User: A binder at this site faces a mixed chemical problem: β-strands that offer backbone hydrogen bonds lie beside a helix, and nonpolar side chains sit among polar and charged ones. How does a nanobody cope with such a surface on a dodecin domain-containing protein?

Target: MSVARITTLSSNSKTSFDAAIKEGIERANKTLRGVTGAWVKEQKVEIADGAVVAWHVVLEVTFVLED

Starting nanobody: QVQLVESGGGLVQAGGSLRLSCAASGLTIFLKAMAWFRRAPGKEREFVAAITLILGTTYYADSVKGRFTISRDHAKNTVSLQMNSLRPEDTAVYYCAAASLFIEANVGEEEAYDYWGQGTRVTVSA

Structure prediction before any mutation:
């Protein structure tokens, strides 16, 4: 009945990887149906003056296309 | 905030080429994707091409595949659109757009993009 699909999502946070993931999934839930999981494809930080200033993630998000 | 400035528009004959550029400034470390849209006279703005800024993955509208190439310069926060084999129907104002959160399934949607340039005019004469 339903078809599972994967879409790539990229997001970031000024706080942490956890926050970047949560914000990304919140946005995915607003535009996709049936979000059931995601794989972390990449994690990356940006560093300035010796400090982490951004946390980036790339996710492969699983969602469901309903008939 | 992020500011986007397009350049490279102009008048060209059919079959010719133009290269558009879009320079991003401001809080650019948070950008995830940049794109080109266009608005032809009397029509709605439509998707042309996009590129992701971490992986460099590209997306094209069917009407421009094989003729247009989107590319980026990491060091300059600049995205370019090389437009070859131009046709009169490519006549439009071309807009650069950028997003701080990118979802591939939404790549062609205007609402996916948070920042917009003012546009550069491209005219292709027969």
């Amino acid at each position: 009945m339903s078809v599972a699909r994967i879409t790539t999502l990229s997001s970031n946070s000024k706080t942490s990887f956890d926050a970047a993931i949560k914000e990304g999934i919140e946005r995915a839930n607003k535009t996709l149906r049936g979000v059931t999981g995601a794989w972390v494809k990449e994690q990356k930080v940006e560093i300035a003056d010796g400090a982490v200033v951004a946390w980036h993630v790339v996710l492969e998000v699983t969602f469901v296309l309903e008939d | 905030q992020v500011q986007l400035v397009e350049s490279g528009g102009g008048l060209v004959q059919a079959g010719g080429s133009l290269r558009l550029s879009c320079a991003a400034s401001g809080l650019t470390i948070f950008l995830k994707a940049m794109a080109w849209f266009r608005r032809a006279p009397g029509k709605e703005r439509e998707f042309v091409a996009a590129i992701t800024l971490i992986l460099g993955t590209t997306y094209y509208a069917d009407s421009v595949k094989g003729r247009f190439t989107i590319s980026r310069d990491h060091a300059k926060n600049t995205v370019s659109l090389q437009m070859n084999s131009l046709r009169p129907e490519d006549t439009a104002v071309y807009y650069c757009a950028a997003a701080s959160l990118f979802i591939e399934a939404n790549v062609g949607e205007e609402e996916a993009y948070d920042y917009w340039g003012q546009g550069t005019r491209v005219t292709v004469s027969a």

Advisor: Every structure and outcome here is computed, and none rests on a binding measurement. Numbering runs sequentially along each chain, without an antibody scheme.

The binder's CDR3 lies along a target strand, with F102 and E104 pairing backbone to backbone with target S10 and T8. Binder L101 and I103 reach between that strand and the helix carrying target R27. In CDR1, F30 and K32 meet target N12, while I54 in CDR2 rests against target V58.

User: What does F102H do?

Advisor: It brings a large predicted loss. Binder F102 shares a backbone hydrogen bond with target S10, and the mutant cannot be placed reliably on the target. Histidine could make the same bond, so that contact does not explain the result. Perhaps the less polar phenyl ring helps hold CDR3 in shape. F102 stays.

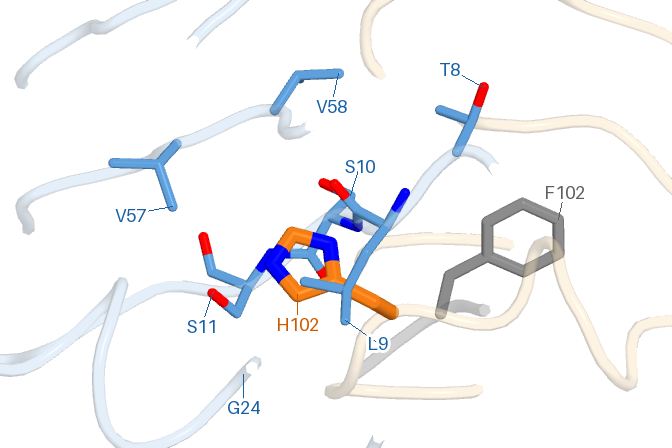
F102H laid onto the earlier pose near target L9, S10 and S11, with the old side chain gray, the new one orange and target residues blue. Here and below, any dashes link polar atoms that lie close in one sampled model; the text counts only contacts that most of the models share.

User: And N106E, farther along CDR3?

Advisor: Predicted binding is about the same. Glutamate keeps asparagine's hydrogen bond to target T31 and adds a salt bridge to target R27, while binder K32 loses its bond to the target S11 backbone. An exposed salt bridge may barely repay the cost of displacing water. The mutation is not kept.

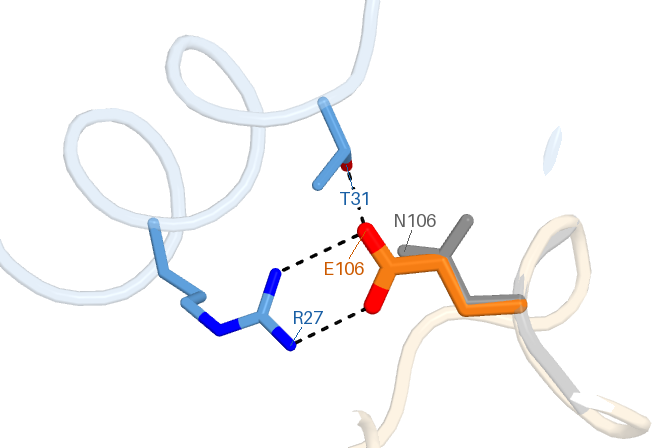
N106E beside target R27 and T31.

User: What about I29Q together with L101Y?

Advisor: The pair is predicted to impair binding. Binder I29 only grazes the target, whereas L101 lies against target S11, E23 and R27. The mutant's placement is uncertain. Tyrosine's hydroxyl may fit poorly there, but either mutation could be responsible, and both are dropped.

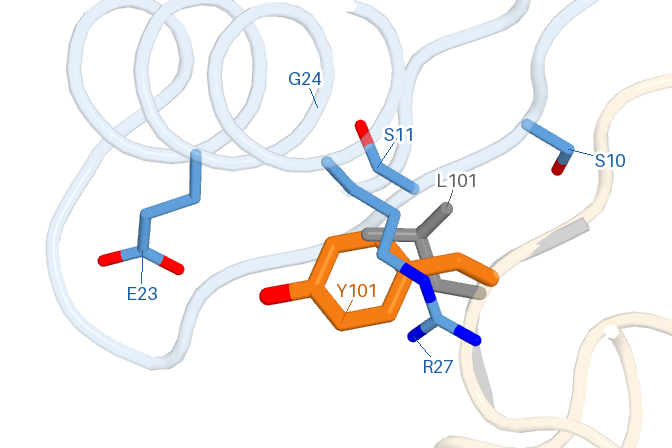
L101Y near target S11, E23, G24 and R27.

User: How do F102N and I103L fare together?

Advisor: The predicted loss is large. Originally, binder F102 pairs with the target strand and I103 nestles against target L9, R27 and A28; the mutant has no dependable binding arrangement. Removing the ring or moving the aliphatic branch could each unsettle this segment. Neither mutation is retained.

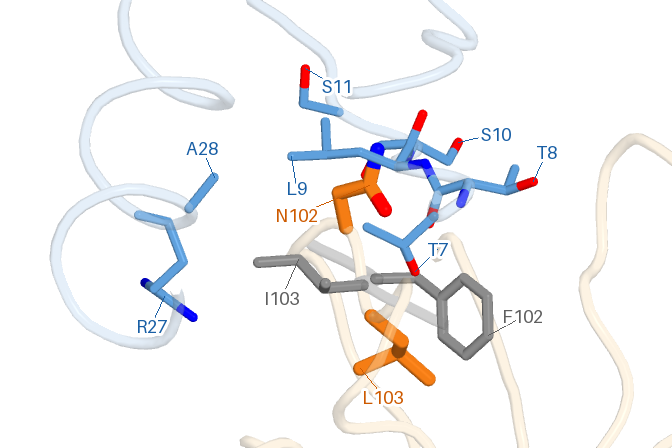
F102N and I103L overlaid on the earlier pose, with target L9, S10, R27 and A28.

User: What happens with E104D and N106D?

Advisor: They give a predicted loss. Binder E104 hydrogen-bonds to target T8 and lies against it, and N106 bonds to target T31. The mutant's contacts are too uncertain to describe. Shortening one side chain or charging the other might be the cause, and the starting design stands.

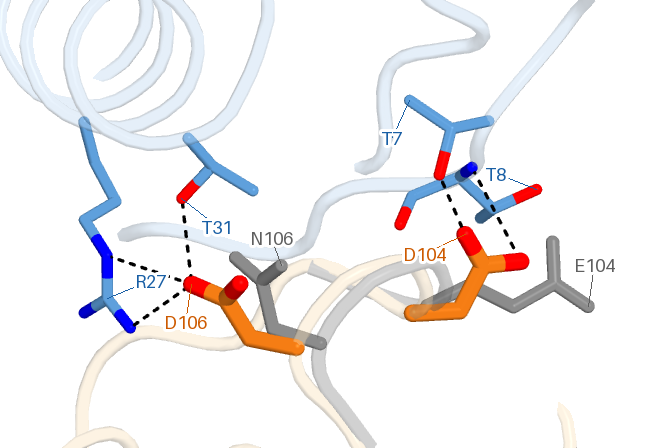
E104D and N106D with target T7, T8, R27 and T31.

User: And I54M in CDR2?

Advisor: Predicted binding hardly moves. Isoleucine touches target V58, and the longer methionine also reaches target E42, K44 and H56. The cost of ordering a flexible side chain may cancel the broader contact. I54 remains.

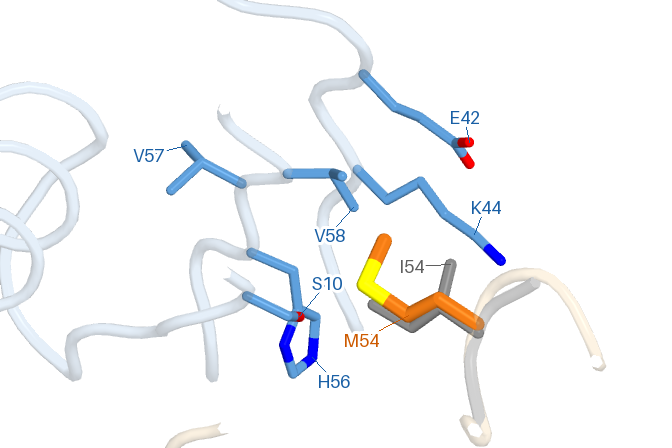
I54M near target E42, K44, H56 and V58.

User: What does I103Y do alone?

Advisor: It is predicted to impair binding severely. Isoleucine fits against target L9, A28 and R27, but with tyrosine no convincing complex emerges. The space between strand and helix probably cannot take a large ring with a polar tip. The mutant is discarded.

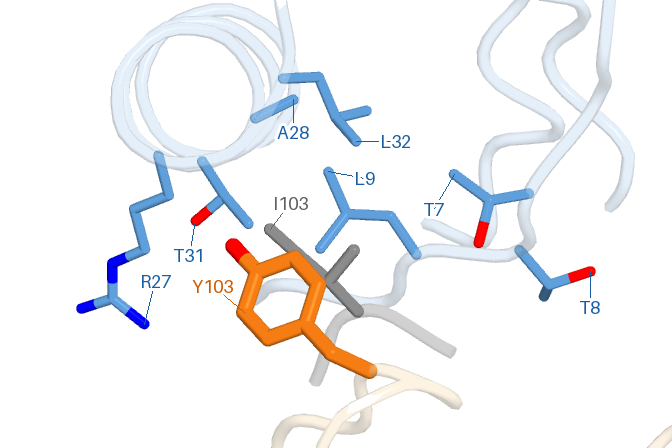
I103Y among target L9, R27, A28, T31 and L32.

User: What about K32R with I103F?

Advisor: This is another large predicted loss. Binder K32 hydrogen-bonds to target H56 and the S11 backbone, I103 sits beside target L9, and the mutant has no trustworthy placement. Poor tolerance of rings at 103 would fit, though the bulkier arginine may contribute. Both are set aside.

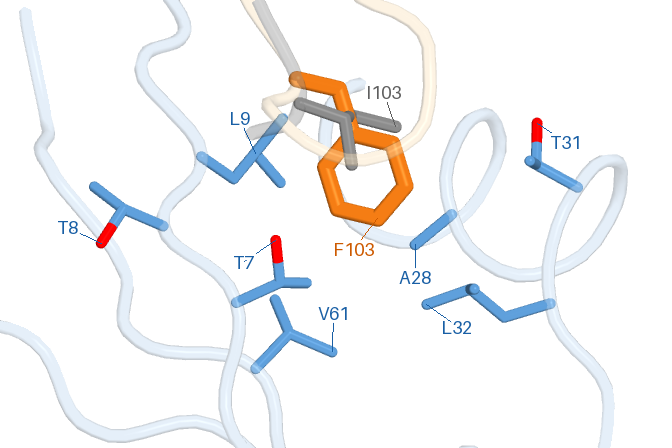
I103F near target L9, A28, T31 and L32.

User: How does S100D fare?

Advisor: It leaves predicted binding essentially unchanged. Binder position 100 hydrogen-bonds to target N12 through its backbone with either residue, which probably explains why the side chain matters little. Serine stays.

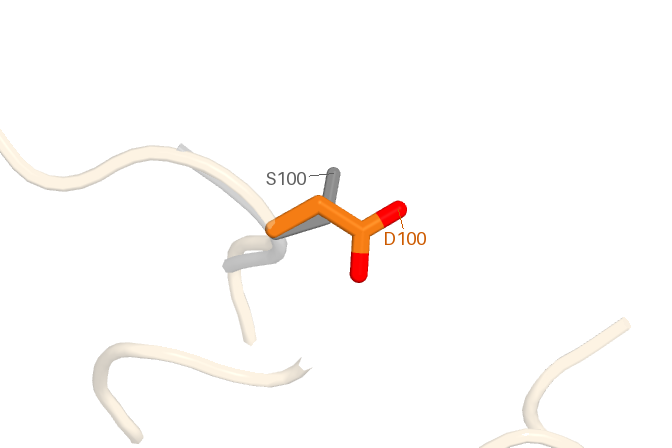
S100D, with no target residue close enough to be drawn.

User: And I29L?

Advisor: The predicted effect is neutral. Isoleucine only brushes target V53, A54 and H56, and leucine is just as loosely associated with target E46. Neither seems to bury much surface, and I29 is kept.

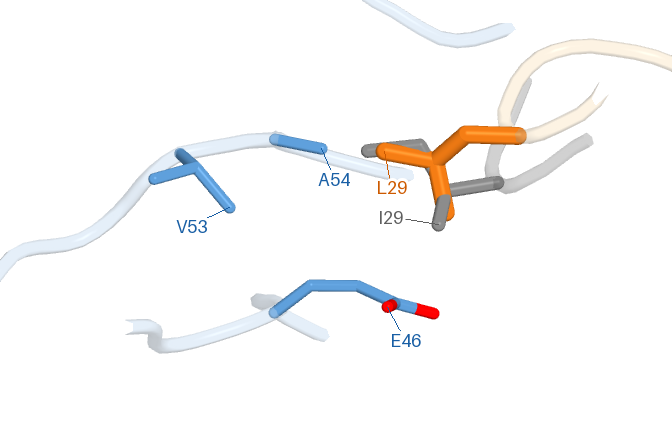
I29L near target E46, V53 and A54.

User: What happens with I103Q?

Advisor: A large predicted loss follows. Isoleucine's fit against target L9, R27 and A28 gives way to an unresolved binding arrangement. Glutamine has no ring, so aromatic bulk cannot be the only hazard here; the spot probably needs a side chain that is both compact and nonpolar. I103 stays.

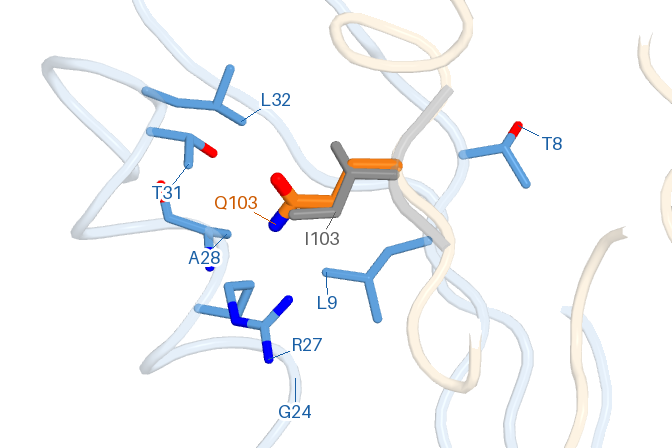
I103Q superimposed on the earlier pose, near target L9, G24, R27 and A28.

User: What about L101F?

Advisor: Predicted binding holds level. Phenylalanine keeps target S11 and R27 as neighbours and trades target E23 for L9 and G24. Nearby contacts shift too: binder I103 leaves target R27 and gains T7, while binder K32 and S100 each give up a hydrogen bond. A ring seems to fit without net benefit, so the starting nanobody is still the best design so far.

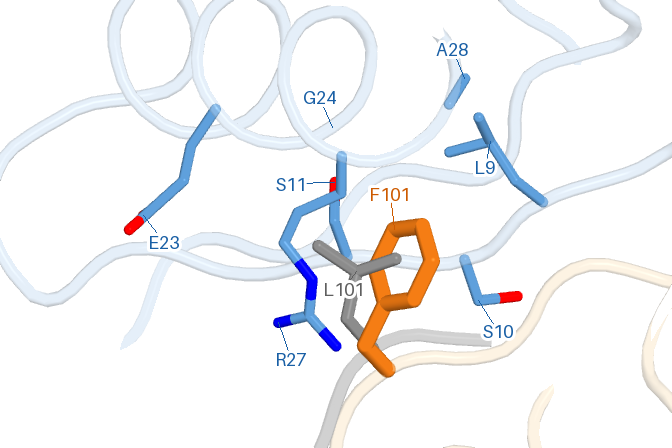
L101F with target L9, S11, G24 and R27.

User: How do F30T and K32E fare in CDR1?

Advisor: Together they are predicted to improve binding. Binder T30 keeps the backbone hydrogen bond to target N12, gives up the ring's contacts with target K14 and A54, and touches target H56. Binder E32 still bonds to H56, but exchanges lysine's bond to the target S11 backbone for one to N12. The binder's T28 backbone also gains a bond to target K14.

A carboxylate may suit the hydrogen-bond donors on asparagine and histidine, although this mutant alone cannot apportion the credit. It becomes the best design so far.

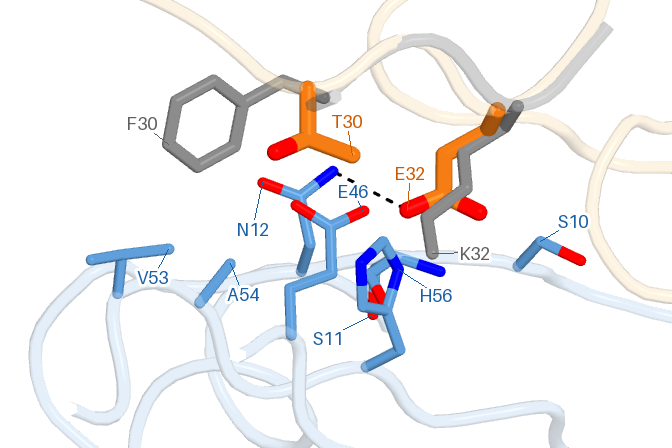
F30T and K32E beside target S10, S11, N12 and H56.

User: What does L55E do on that background?

Advisor: It yields a predicted gain. Leucine scarcely reaches target E42, and glutamate puts a negative charge near that same acidic residue. Like charges ordinarily repel, so the contacts do not explain the improvement. L55E is carried forward with F30T and K32E.

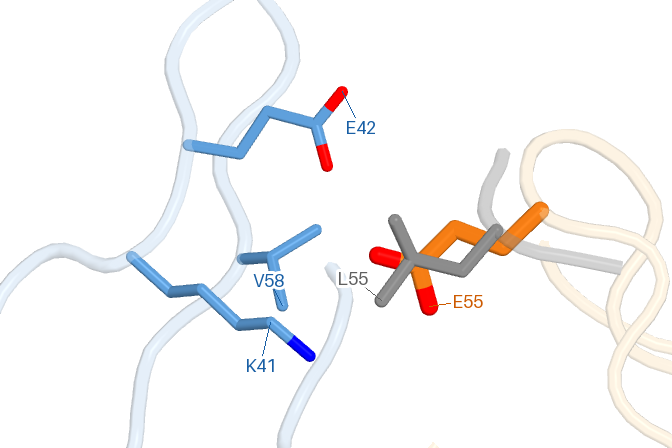
L55E near target K41, E42 and V58.

User: And L101I?

Advisor: This mutation is predicted to improve binding. In the best design so far, leucine contacts target L9, S11 and R27. Isoleucine keeps L9 and R27, leaves S11, and meets E23 and G24 on the target helix. Branching closer to the backbone may fit better over the space that glycine leaves, even though binder S100 loses its hydrogen bond to target N12. L101I is adopted.

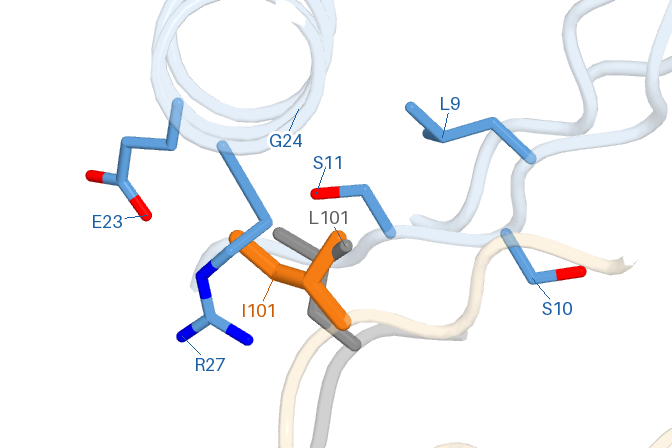
L101I among target L9, S11, E23, G24 and R27.

User: What about A112W with D114W?

Advisor: They are predicted to impair binding greatly. Binder A112 is barely in reach of target R27, while D114 forms a salt bridge with it. W112 spreads over target R27, K30 and T31, but W114 finds no lasting partner, and binder I101 loses target L9. The lost bridge and disturbed packing may outweigh the new contact, though the two mutations' effects cannot be separated. Neither is kept.

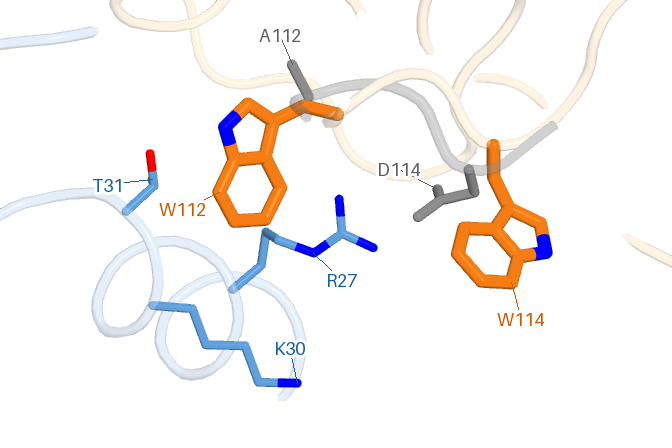
A112W and D114W with target R27, K30 and T31.

User: What if T30F restores the original residue?

Advisor: There is no appreciable predicted change. The backbone bond to target N12 persists, and the ring regains target K14 and A54. Binder S100 also recovers its bond to N12. This suggests that K32E supplied the earlier CDR1 gain, although the background now differs. T30 stays.

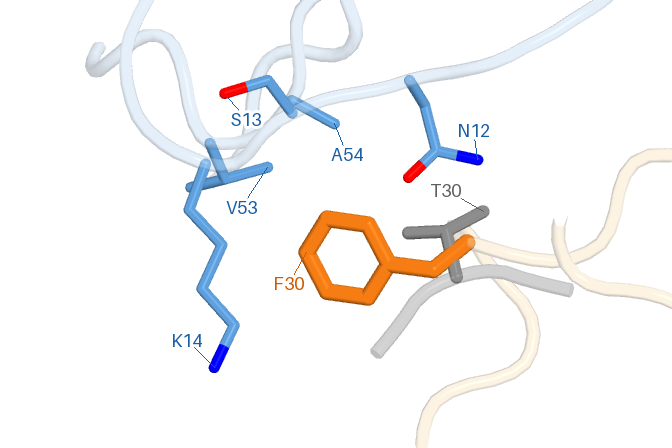
T30F near target N12, K14 and A54.

User: How about I29V with T30E?

Advisor: Predicted binding is much the same. Neither isoleucine nor valine at binder position 29 holds a stable contact. E30 keeps threonine's backbone bond to target N12 and approaches the like-charged target E46, while binder K76 gains a salt bridge to E46. Those charge effects may offset each other. The pair is not adopted.

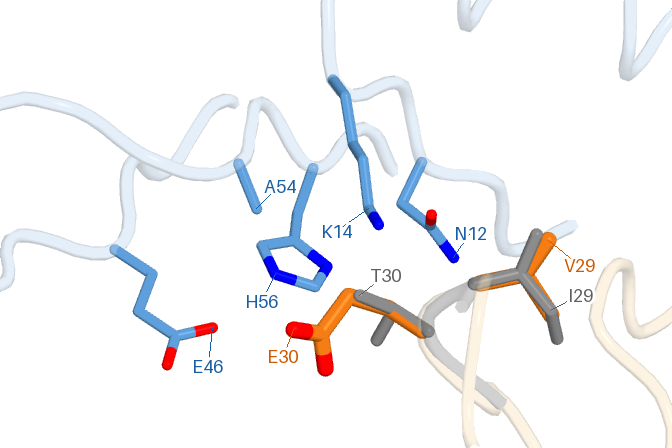
I29V and T30E near target N12, K14, E46 and H56.

User: Which design comes out best overall?

Advisor: The nanobody carrying F30T, K32E, L55E and L101I. It shows a large predicted gain over the start, with moderate confidence in the modelled interface.

Its sequence: QVQLVESGGGLVQAGGSLRLSCAASGLTITLEAMAWFRRAPGKEREFVAAITLIEGTTYYADSVKGRFTISRDHAKNTVSLQMNSLRPEDTAVYYCAAASIFIEANVGEEEAYDYWGQGTRVTVSA

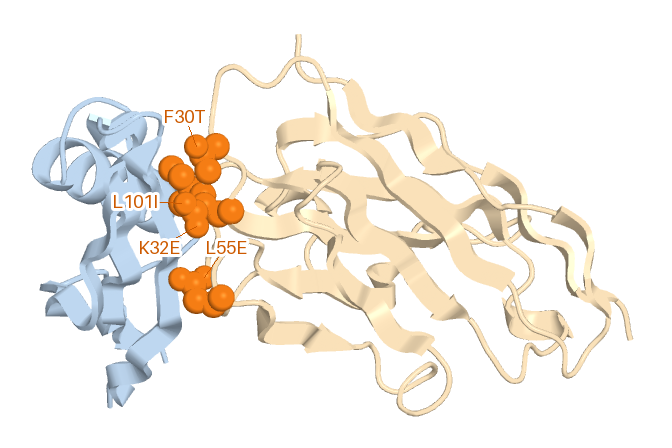
The final complex, with the target pale blue, the binder pale orange and side chains that differ from the start as orange spheres.

User: So what does this target want from a binder?

Advisor: The predictions favor a CDR3 whose backbone pairs with target T8 and S10 through binder positions 104 and 102, with nonpolar side chains set between strand and helix. Isoleucine does best among the residues tried at both 101 and 103. Position 101 also accepts leucine or phenylalanine, whereas every mutant altering 103 brings a large predicted loss. Phenylalanine is favored at 102, although its side-chain role is unclear.

Around that core, they favor glutamate at binder position 32, apparently to hydrogen-bond with target N12 and H56, and glutamate at 55, for reasons the contacts leave open. Binder D114 seems worth keeping opposite target R27. Binder positions 29, 30, 54, 100 and 106 each tolerate some substitution without predicted benefit.

The predictions argue against aromatic or polar residues at 103, polar replacements at 102, aspartates at 104 and 106 together, and paired tryptophans at 112 and 114. Added contact alone is a poor guide here: preserving the strand pairing and the close fit beside it appears to matter more.